Shaping a nanobody against a bacterial HEPN domain-containing protein

The target was a bacterial HEPN domain-containing protein: MLAKDKDWARGYAKQALSDLDAREILVRGNAEKCHRLHFHQMAAEKMCKAYLTVANGHENVKKIHAYVARNLPIIARQFYSVKNDNNEISRWEISEIKRLSREIEILAPACDHGDLRKDNSEYPWQDGNGKIQTPCEYKFSNINDGSRAITRLIRLIREASEYYSR

The starting binder was this nanobody, with both chains numbered sequentially: QVQLQESGGGLVQAGGSLRLSCAASGRTSNIVHMAWFRQTPGKEREFVAAIQLSDGSTLYADSVKGRLTISRGNAKNTVSLQMNVLKPDDTAVYYCAALPLTKDDIQRYWGQGTQVTVSS

Predicted starting complex, target first:
Amino acid sequence: MLAKDKDWARGYAKQALSDLDAREILVRGNAEKCHRLHFHQMAAEKMCKAYLTVANGHENVKKIHAYVARNLPIIARQFYSVKNDNNEISRWEISEIKRLSREIEILAPACDHGDLRKDNSEYPWQDGNGKIQTPCEYKFSNINDGSRAITRLIRLIREASEYYSR
Amino acid sequence: QVQLQESGGGLVQAGGSLRLSCAASGRTSNIVHMAWFRQTPGKEREFVAAIQLSDGSTLYADSVKGRLTISRGNAKNTVSLQMNVLKPDDTAVYYCAALPLTKDDIQRYWGQGTQVTVSS
């Protein structure tokens, strides 16, 4: 690993930890779900960038956003096995993490030919019926904040970020 | 804990092709990513191409896009680099790299390198 890439990976990891701390404050304060999910997404993305910076070098990841769906399941499998000597993550749980990683990735807004990404946590968007959905009023029913899968993802992001911040 | 062996380097004329291979041995179960880097004397190693082992997704340096192709090999924890339309500027030692995730360390593992020389 190049020396500057190590510093970049540490930077992404430290920022991911900071985003998780902000999320904790929002959870304790009963902040709207869009805000809790937004900080979850930002932490996940930065943790994945820390990983990819170690793997590929920072020059190739600094402008890229969409790696959560691809990398969280890989990292979950690896860190779960390493951190819990007697347990591998179950097939059902890794399947749920794969689904949730895709849902977490889409929480980031993206513009595609004039449209914001549906189900994003930051900006209003138009649904298929023409209705304007506003994140602070949106249910985000496909993500259950209190689920064991979400709890495990949060723990994974924190542990991996601690690892990359070393 | 991970040993990497490159093969396939050599001398080739400009415009020609080579195929490099790399095999990982040792504690390979935690390898999530493999890559090729290259180095010319007096410069830092530079990234060439990488592949995620679980899904086959790839990333390339801009200087090699369309000419070099990384792929998973037939054997587990192997990768290859197909190098086409080679230029004298591609002359370098090519290093295979692997990234295992372990609780003890965050470190790329490197092979010994294989020389590629492209003559004009």
């Amino acid at each position: 690993m190049l020396a500057k890439d190590k510093d970049w990976a540490r930077g992404y990891a430290k920022q991911a930890l900071s985003d998780l701390d902000a999320r904790e404050i929002l959870v304790r304060g009963n902040a709207e779900k869009c805000h809790r999910l937004h900080f979850h997404q930002m932490a996940a993305e930065k943790m994945c960038k820390a990983y990819l910076t170690v793997a590929n070098g920072h020059e190739n990841v600094k402008k890229i956003h969409a790696y959560v769906a691809r990398n969280l399941p890989i990292i979950a499998r690896q860190f779960y096995s390493v951190k819990n000597d007697n347990n591998e993550i179950s097939r059902w749980e890794i399947s749920e993490i794969k689904r949730l990683s895709r849902e977490i990735e889409i929480l980031a807004p993206a513009c595609d030919h004039g449209d914001l990404r549906k189900d994003n946590s930051e900006y209003p968007w138009q649904d298929g019926n023409g209705k304007i959905q506003t994140p602070c009023e949106y249910k985000f029913s496909n993500i259950n904040d209190g689920s064991r899968a979400i709890t495990r993802l949060i723990r994974l992001i924190r542990e991996a970020s601690e690892y990359y911040s070393r | 804990q991970v040993q990497l062996q490159e093969s396939g380097g050599g001398l080739v004329q400009a415009g020609g092709s080579l195929r490099l291979s790399c095999a990982a041995s040792g504690r390979t179960s935690n390898i999530v990513h493999m890559a090729w880097f290259r180095q010319t004397p007096g410069k830092e190693r530079e990234f060439v191409a990488a592949i995620q082992l679980s899904d086959g997704s790839t990333l390339y340096a801009d200087s090699v896009k369309g000419r070099l192709t990384i792929s998973r090999g037939n054997a587990k924890n192997t990768v290859s680099l197909q190098m086409n339309v080679l230029k004298p500027d591609d002359t370098a030692v090519y290093y295979c790299a692997a990234l295992p995730l372990t609780k003890d360390d965050i470190q790329r593992y490197w092979g010994q390198g294989t020389q590629v020389t492209v003559s004009s």

All structures and outcomes here are model predictions, and none has been tested in an experiment.

Carrying Asn30 to Asp, His33 to Arg, Leu101 to Phe and Asp105 to Ile, the first candidate was predicted to bind far worse than the starting design, our initial incumbent. Binder His33 had hydrogen-bonded to target Asn56, and binder Leu101 had rested against target Gln78 and Phe79. Larger side chains may have crowded these spots, but no reliable pose emerged to check.

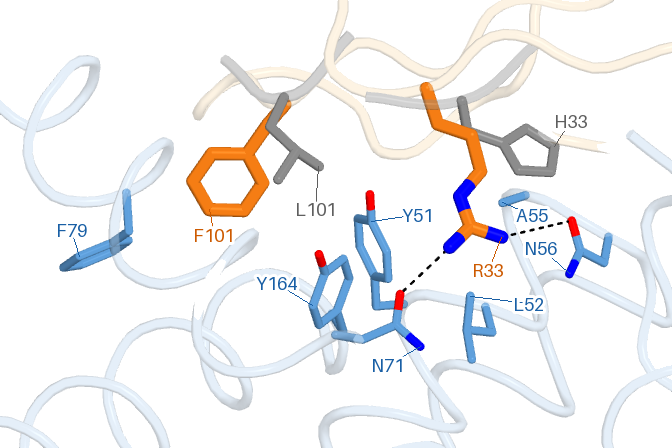
Leu101 to Phe and His33 to Arg near target Asn56 and Phe79, with old side chains gray, new ones orange and target residues blue. Here and below, any dashes link polar atoms that lie close in one sampled model; the text counts only contacts that most of the models share.

The predicted effect of Ala50 to Val, Leu59 to Val and Leu101 to Tyr was a large drop in target engagement. Binder Leu59 had leaned on target Asn56, which Ala50 only grazed. Again an aromatic ring replaced Leu101, but the complex could not be placed with confidence, leaving the cause open.

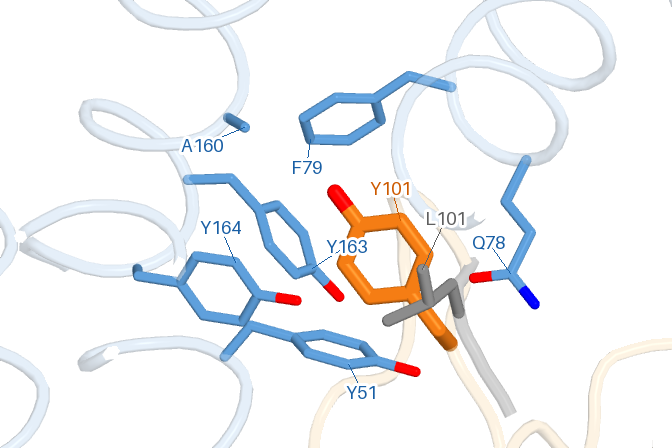
Leu101 to Tyr among target Tyr51, Gln78, Phe79 and Tyr163.

Predicted affinity for the variant with Gln52 to Thr and Arg108 to Phe fell sharply. Binder Gln52 had hydrogen-bonded to target Tyr51, and binder Arg108 to the backbone of target Val54 and Ala55. Threonine has less reach, and phenylalanine has no polar side-chain group, so either loss could have mattered. The pose was uncertain.

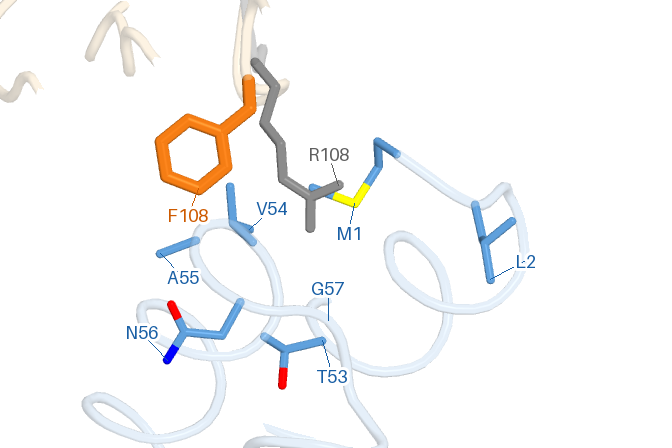
Arg108 to Phe beside target Met1, Val54 and Ala55.

With Ser29 to Leu, His33 to Asn, Asp104 to Arg and Ile106 to Pro, the binder was expected to bind far better, and it became the incumbent. Its Asn33 kept the histidine's contacts with target Ala55 and Asn56, while Leu29 made no steady contact. In CDR3, Arg104 formed a backbone hydrogen bond with target Arg166, and Pro106 sat against target Tyr163, Tyr164 and Arg166, giving up Val54. Proline stacks well on aromatic rings and may have stiffened the loop, though the credit belongs to the set.

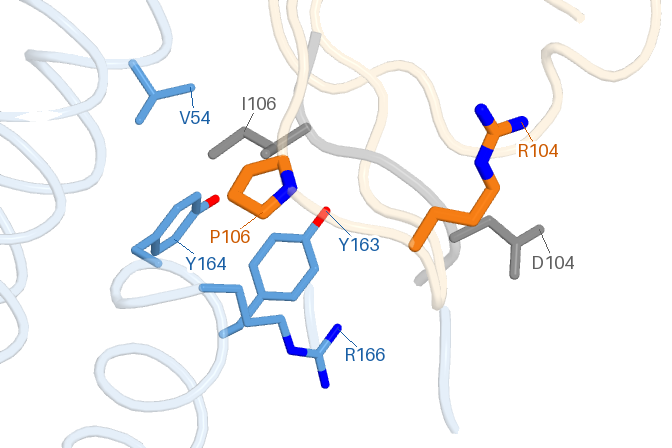
Ile106 to Pro and Asp104 to Arg near target Tyr163, Tyr164 and Arg166.

Under Val32 to Asn, Gln52 to Ser and Pro106 to Leu, modelled engagement was greatly reduced. The pose shifted. Binder Asn32 found a hydrogen bond to target Tyr51, but the short Ser52 lost its hold on target Tyr51 and Ile74, and Leu106 met target Phe79 and Tyr163, leaving Tyr164. Binder Asn33 also let go of the target. The new hydrogen bonding apparently could not compensate.

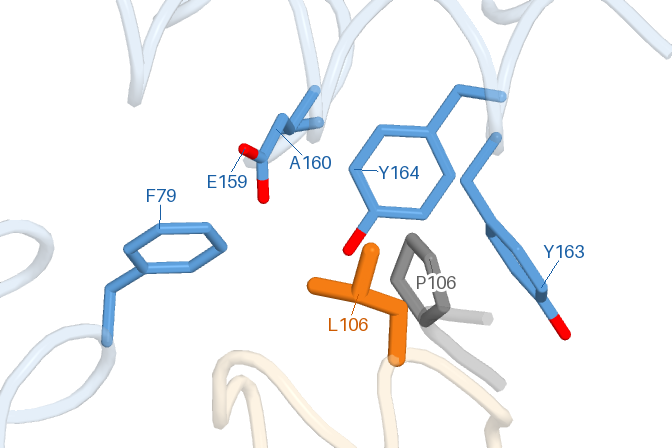
Pro106 to Leu near target Phe79, Tyr163 and Tyr164, with the old binder laid onto the new pose.

Predicted affinity for the Asp55 to Val and Leu59 to Trp candidate dropped steeply. In CDR2, Asp55 had touched target Ile74, and Leu59 had lain against target Asn56 and Asn60. Tryptophan may have been too bulky there, but without a dependable pose that remains a guess.

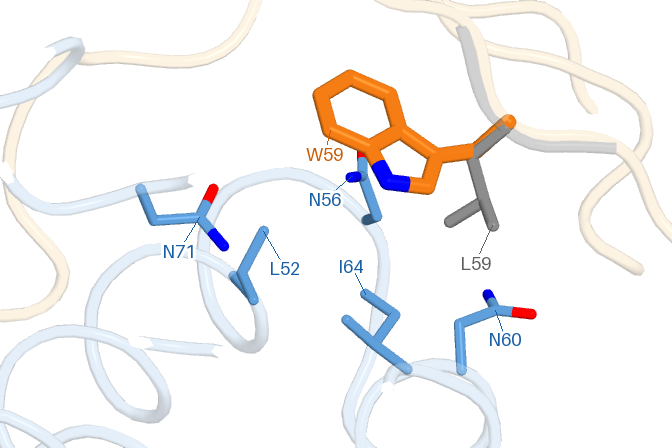
Leu59 to Trp near target Asn56, Asn60 and Ile64, with the variant laid onto the earlier design's pose.

Bearing Asn33 to Arg, Leu99 to Phe and Arg108 to Tyr, the binder was predicted to bind much more weakly. Its Leu99 had nestled against target Tyr51, Val54 and Ala55, and its Asn33 also touched that alanine. Enlarging both could have overfilled one patch, although no trustworthy complex was obtained.

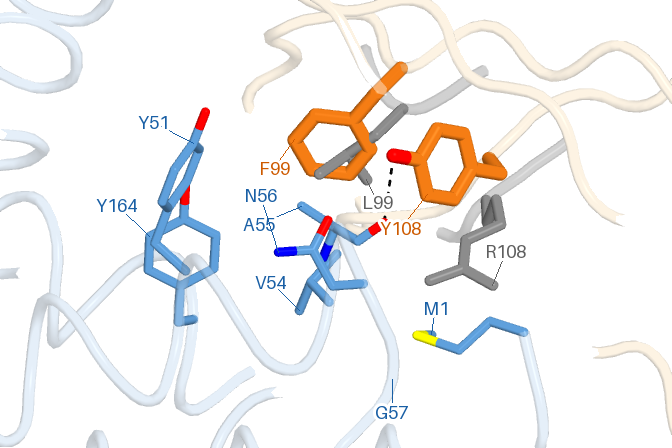
Arg108 to Tyr and Leu99 to Phe around target Met1, Tyr51, Val54 and Ala55.

The computed effect of Ser54 to Ile, Asp105 to Glu and Gln107 to Ile was improved engagement, and all three were carried forward. Binder Ile54 lay against target Arg77, which serine had hardly reached. Binder Glu105 kept its contact with target Arg166 and, being longer than aspartate, formed a salt bridge with target Lys6. Ile107 had no steady partner, so added reach at the other two positions is the likelier explanation.

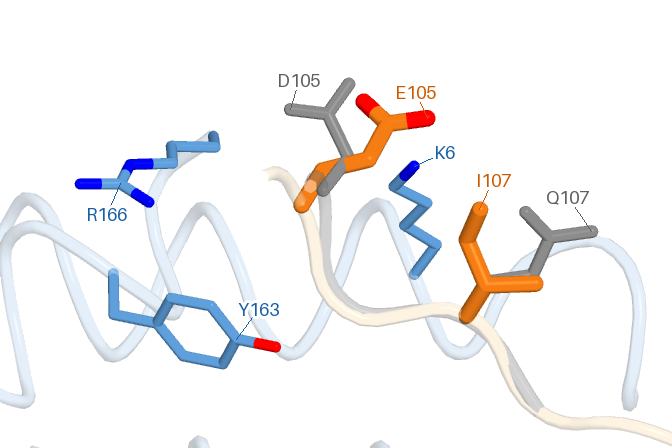
Asp105 to Glu and Gln107 to Ile, with target Lys6, Tyr163 and Arg166.

Predicted affinity for the variant with Asn33 to Thr, Ile54 to Ser, Glu105 to Asp and Pro106 to Ile went far down, and its pose was unresolved. It undid the binder's recent changes facing target Arg77, Lys6 and the tyrosine pair, while also replacing the asparagine that bonded to target Asn56.

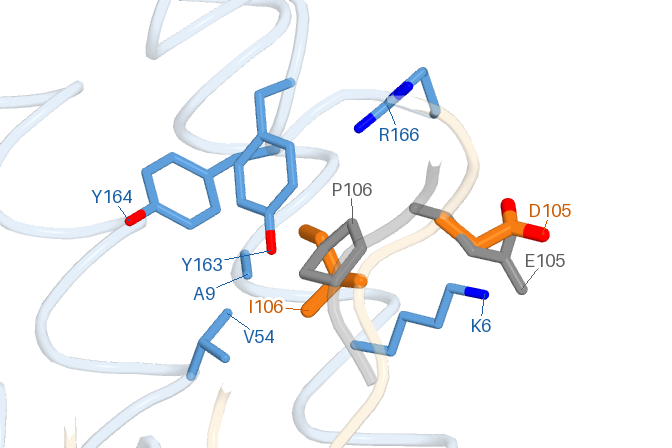
Pro106 to Ile and Glu105 to Asp near target Lys6, Tyr163, Tyr164 and Arg166.

Carrying Ile54 to Gly, Pro106 to Ile, Ile107 to Leu and Arg108 to Leu, the binder was expected to bind far worse than the incumbent. Glycine left no side chain to meet target Arg77, and leucine could not keep binder Arg108's salt bridge with target Asp5. No credible pose showed which change mattered.

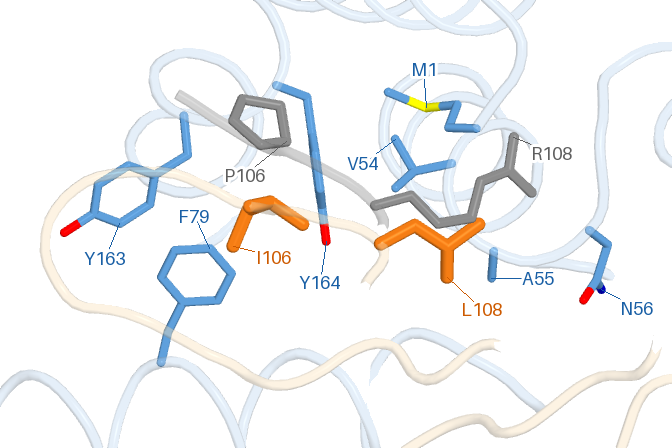
Pro106 to Ile and Arg108 to Leu near target Met1, Val54, Tyr163 and Tyr164.

With Pro100 to Gln and Arg108 to Phe, predicted engagement improved, giving a new incumbent. Binder Phe108 traded the arginine's polar bonds for contact with target Met1, a natural partner for an aromatic ring. Gln100 held nothing steadily. Elsewhere, binder Asn30 gained hydrogen bonds to target Ser81 and Asn86, while Glu105 lost its bridge to target Lys6. Phe108 had fared badly alongside Thr52, so that earlier loss may have reflected the threonine or the surrounding sequence.

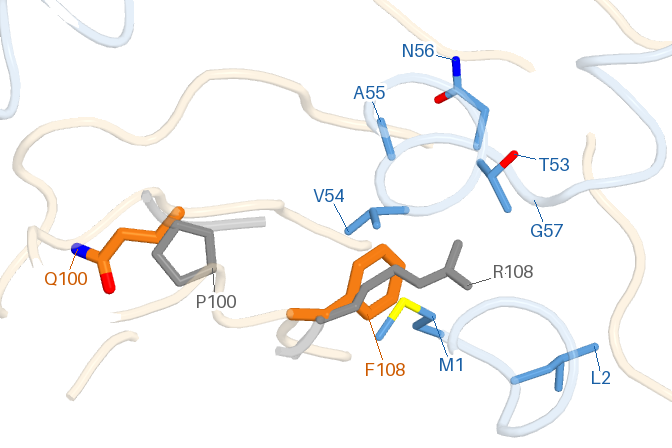
Arg108 to Phe and Pro100 to Gln, with target Met1, Leu2, Val54 and Ala55.

Predicted affinity for the candidate with Asn30 to Ser, Leu99 to Ile, Leu101 to Phe and Phe108 to Ile declined sharply. Binder Ser30 lost the hydrogen bonds to target Ser81 and Asn86, and Ile99 no longer reached target Tyr51. Binder Ile108 still touched target Met1, and Phe101 spread over target Tyr51, Phe79 and Tyr164 as well as its old partners. Broader contact at one position did not rescue the design.

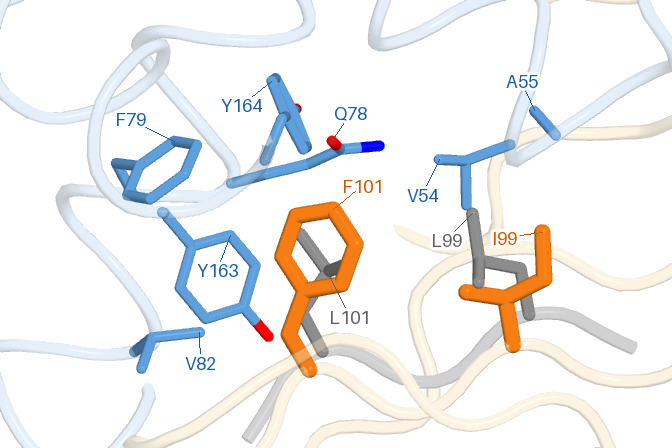
Leu101 to Phe and Leu99 to Ile among target Val54, Gln78, Phe79 and Tyr163.

Given Ser57 to Thr and Leu59 to Pro, the binder was predicted to bind about as well as the incumbent, which stayed. Its Thr57 merely brushed target Arg70. Pro59 gave up most of the leucine's contact with target Asn56, Asn60 and Ile64, while framework Phe37 picked up target Asn56. The leucine's packing therefore seemed dispensable.

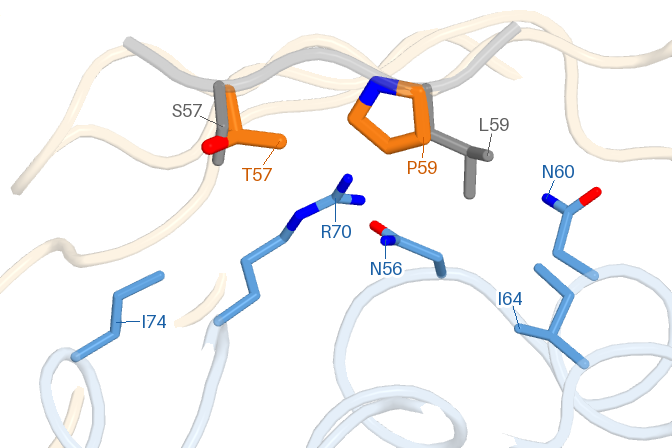
Leu59 to Pro and Ser57 to Thr near target Asn56, Asn60, Ile64 and Arg70.

The modelled effect of Leu29 to Val, Asn33 to Lys, Leu59 to Tyr and Pro106 to Val was a large loss of engagement. Binder Lys33 and Val106 kept their predecessors' partners, and Tyr59 added a hydrogen bond to target Asn71. However, binder Gln52 lost its own bond to that residue, Leu99 left target Tyr51, and Val29 scarcely reached target Asn86. These changes hardly explain so large a fall.

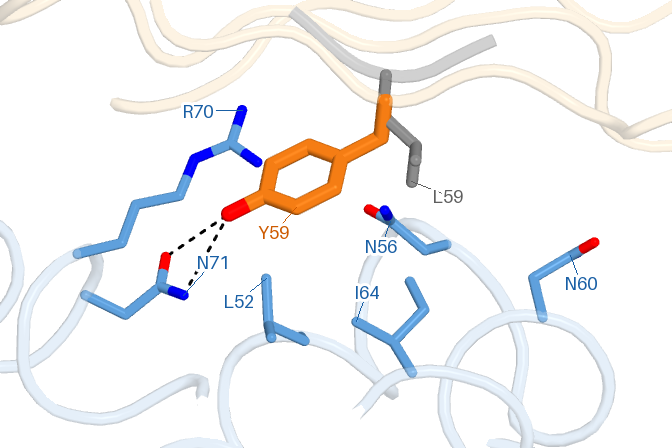
Leu59 to Tyr among target Leu52, Asn56, Arg70 and Asn71.

Predicted affinity for the variant with Leu29 to Ser, Asn33 to His and Pro106 to Ile was much lower. All three restored starting residues. Binder Ser29 drew back from target Asn86, yet His33 added a bond to the backbone of target Ala55, and Ile106 regained target Val54. Since contacts remained plentiful, the proline's value may lie in loop shape, although it was never tested alone.

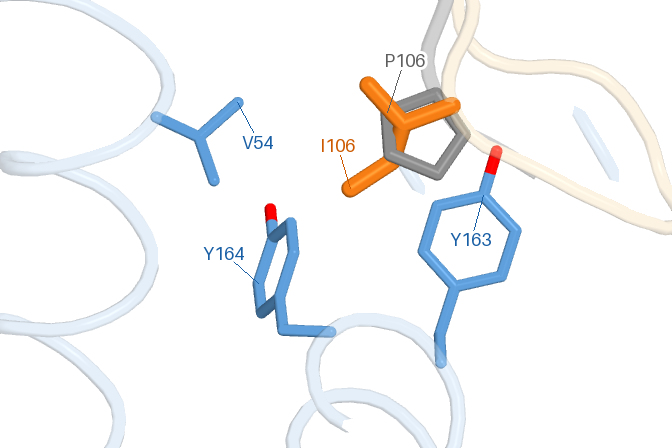
Pro106 to Ile beside target Val54, Tyr163 and Tyr164.

Carrying Leu29 to Phe, Ile54 to Leu and Phe108 to His, the binder was expected to bind much like the incumbent, which was retained. Its Phe29 still met target Asn86, and Leu54 kept target Arg77 while exchanging Gln78 for Ile74. Binder His108 kept target Met1 and hydrogen-bonded to the backbone of target Val54. Each replacement seemed able to do the old job.

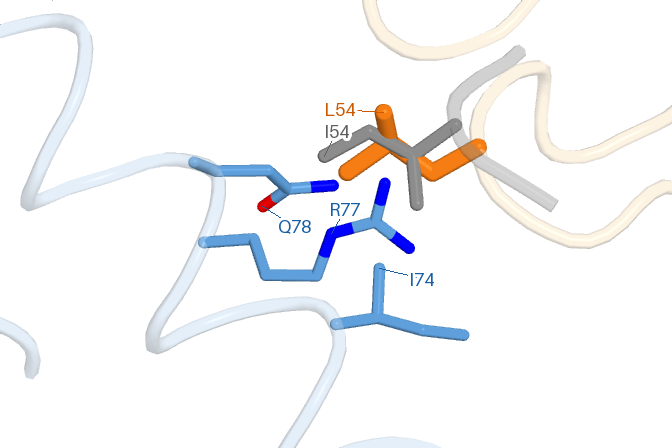
Ile54 to Leu beside target Ile74, Arg77 and Gln78.

Under Ile54 to Arg and Leu99 to Ile, computed engagement was greatly reduced. Binder Arg54 formed a salt bridge with target Glu88, but put its positive charge close to target Arg77. Binder Ile99 again missed target Tyr51, and Asn33 lost its bond to target Asn56, as in the earlier Ile99 candidate. Charge repulsion, the differently branched side chain, or both could have been responsible.

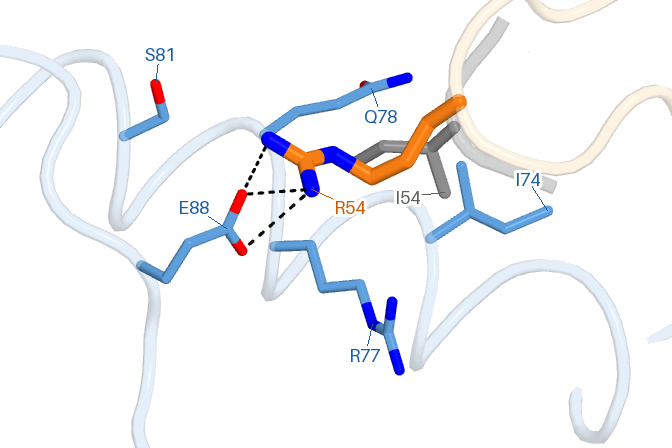
Ile54 to Arg near target Arg77, Gln78 and Glu88.

The best design overall was thus the eleventh candidate, predicted to bind far better than the start and with a confidently modelled interface. It carried the new residues Leu29, Asn33, Ile54, Gln100, Arg104, Glu105, Pro106, Ile107 and Phe108: QVQLQESGGGLVQAGGSLRLSCAASGRTLNIVNMAWFRQTPGKEREFVAAIQLIDGSTLYADSVKGRLTISRGNAKNTVSLQMNVLKPDDTAVYYCAALQLTKREPIFYWGQGTQVTVSS

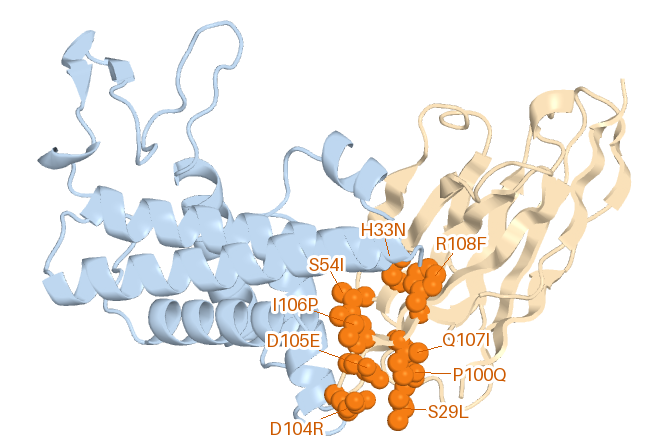
The final complex, with the target pale blue, the binder pale orange and side chains that differ from the start as orange spheres.

So what did this target want? The predictions favor a CDR3 with leucine at 99 against target Tyr51, Val54 and Ala55, leucine at 101 against target Gln78 and Tyr163, and proline at 106 on target Tyr163 and Tyr164, supported by backbone hydrogen bonds from binder Thr102 and Glu105 to target Tyr163. They favor polar amides at binder positions 30, 33 and 52, reaching respectively target Ser81 and Asn86, target Asn56, and target Tyr51 and Asn71. Isoleucine or leucine suited binder position 54, beside target Arg77, and phenylalanine or histidine suited 108, beside target Met1.

The predictions argue against replacing binder Pro106, Asn33 or Leu99, shortening Gln52, putting large aromatics at 59 or 101, and placing a positive charge at 54. Because every candidate combined substitutions, these preferences are inferences from groups of changes.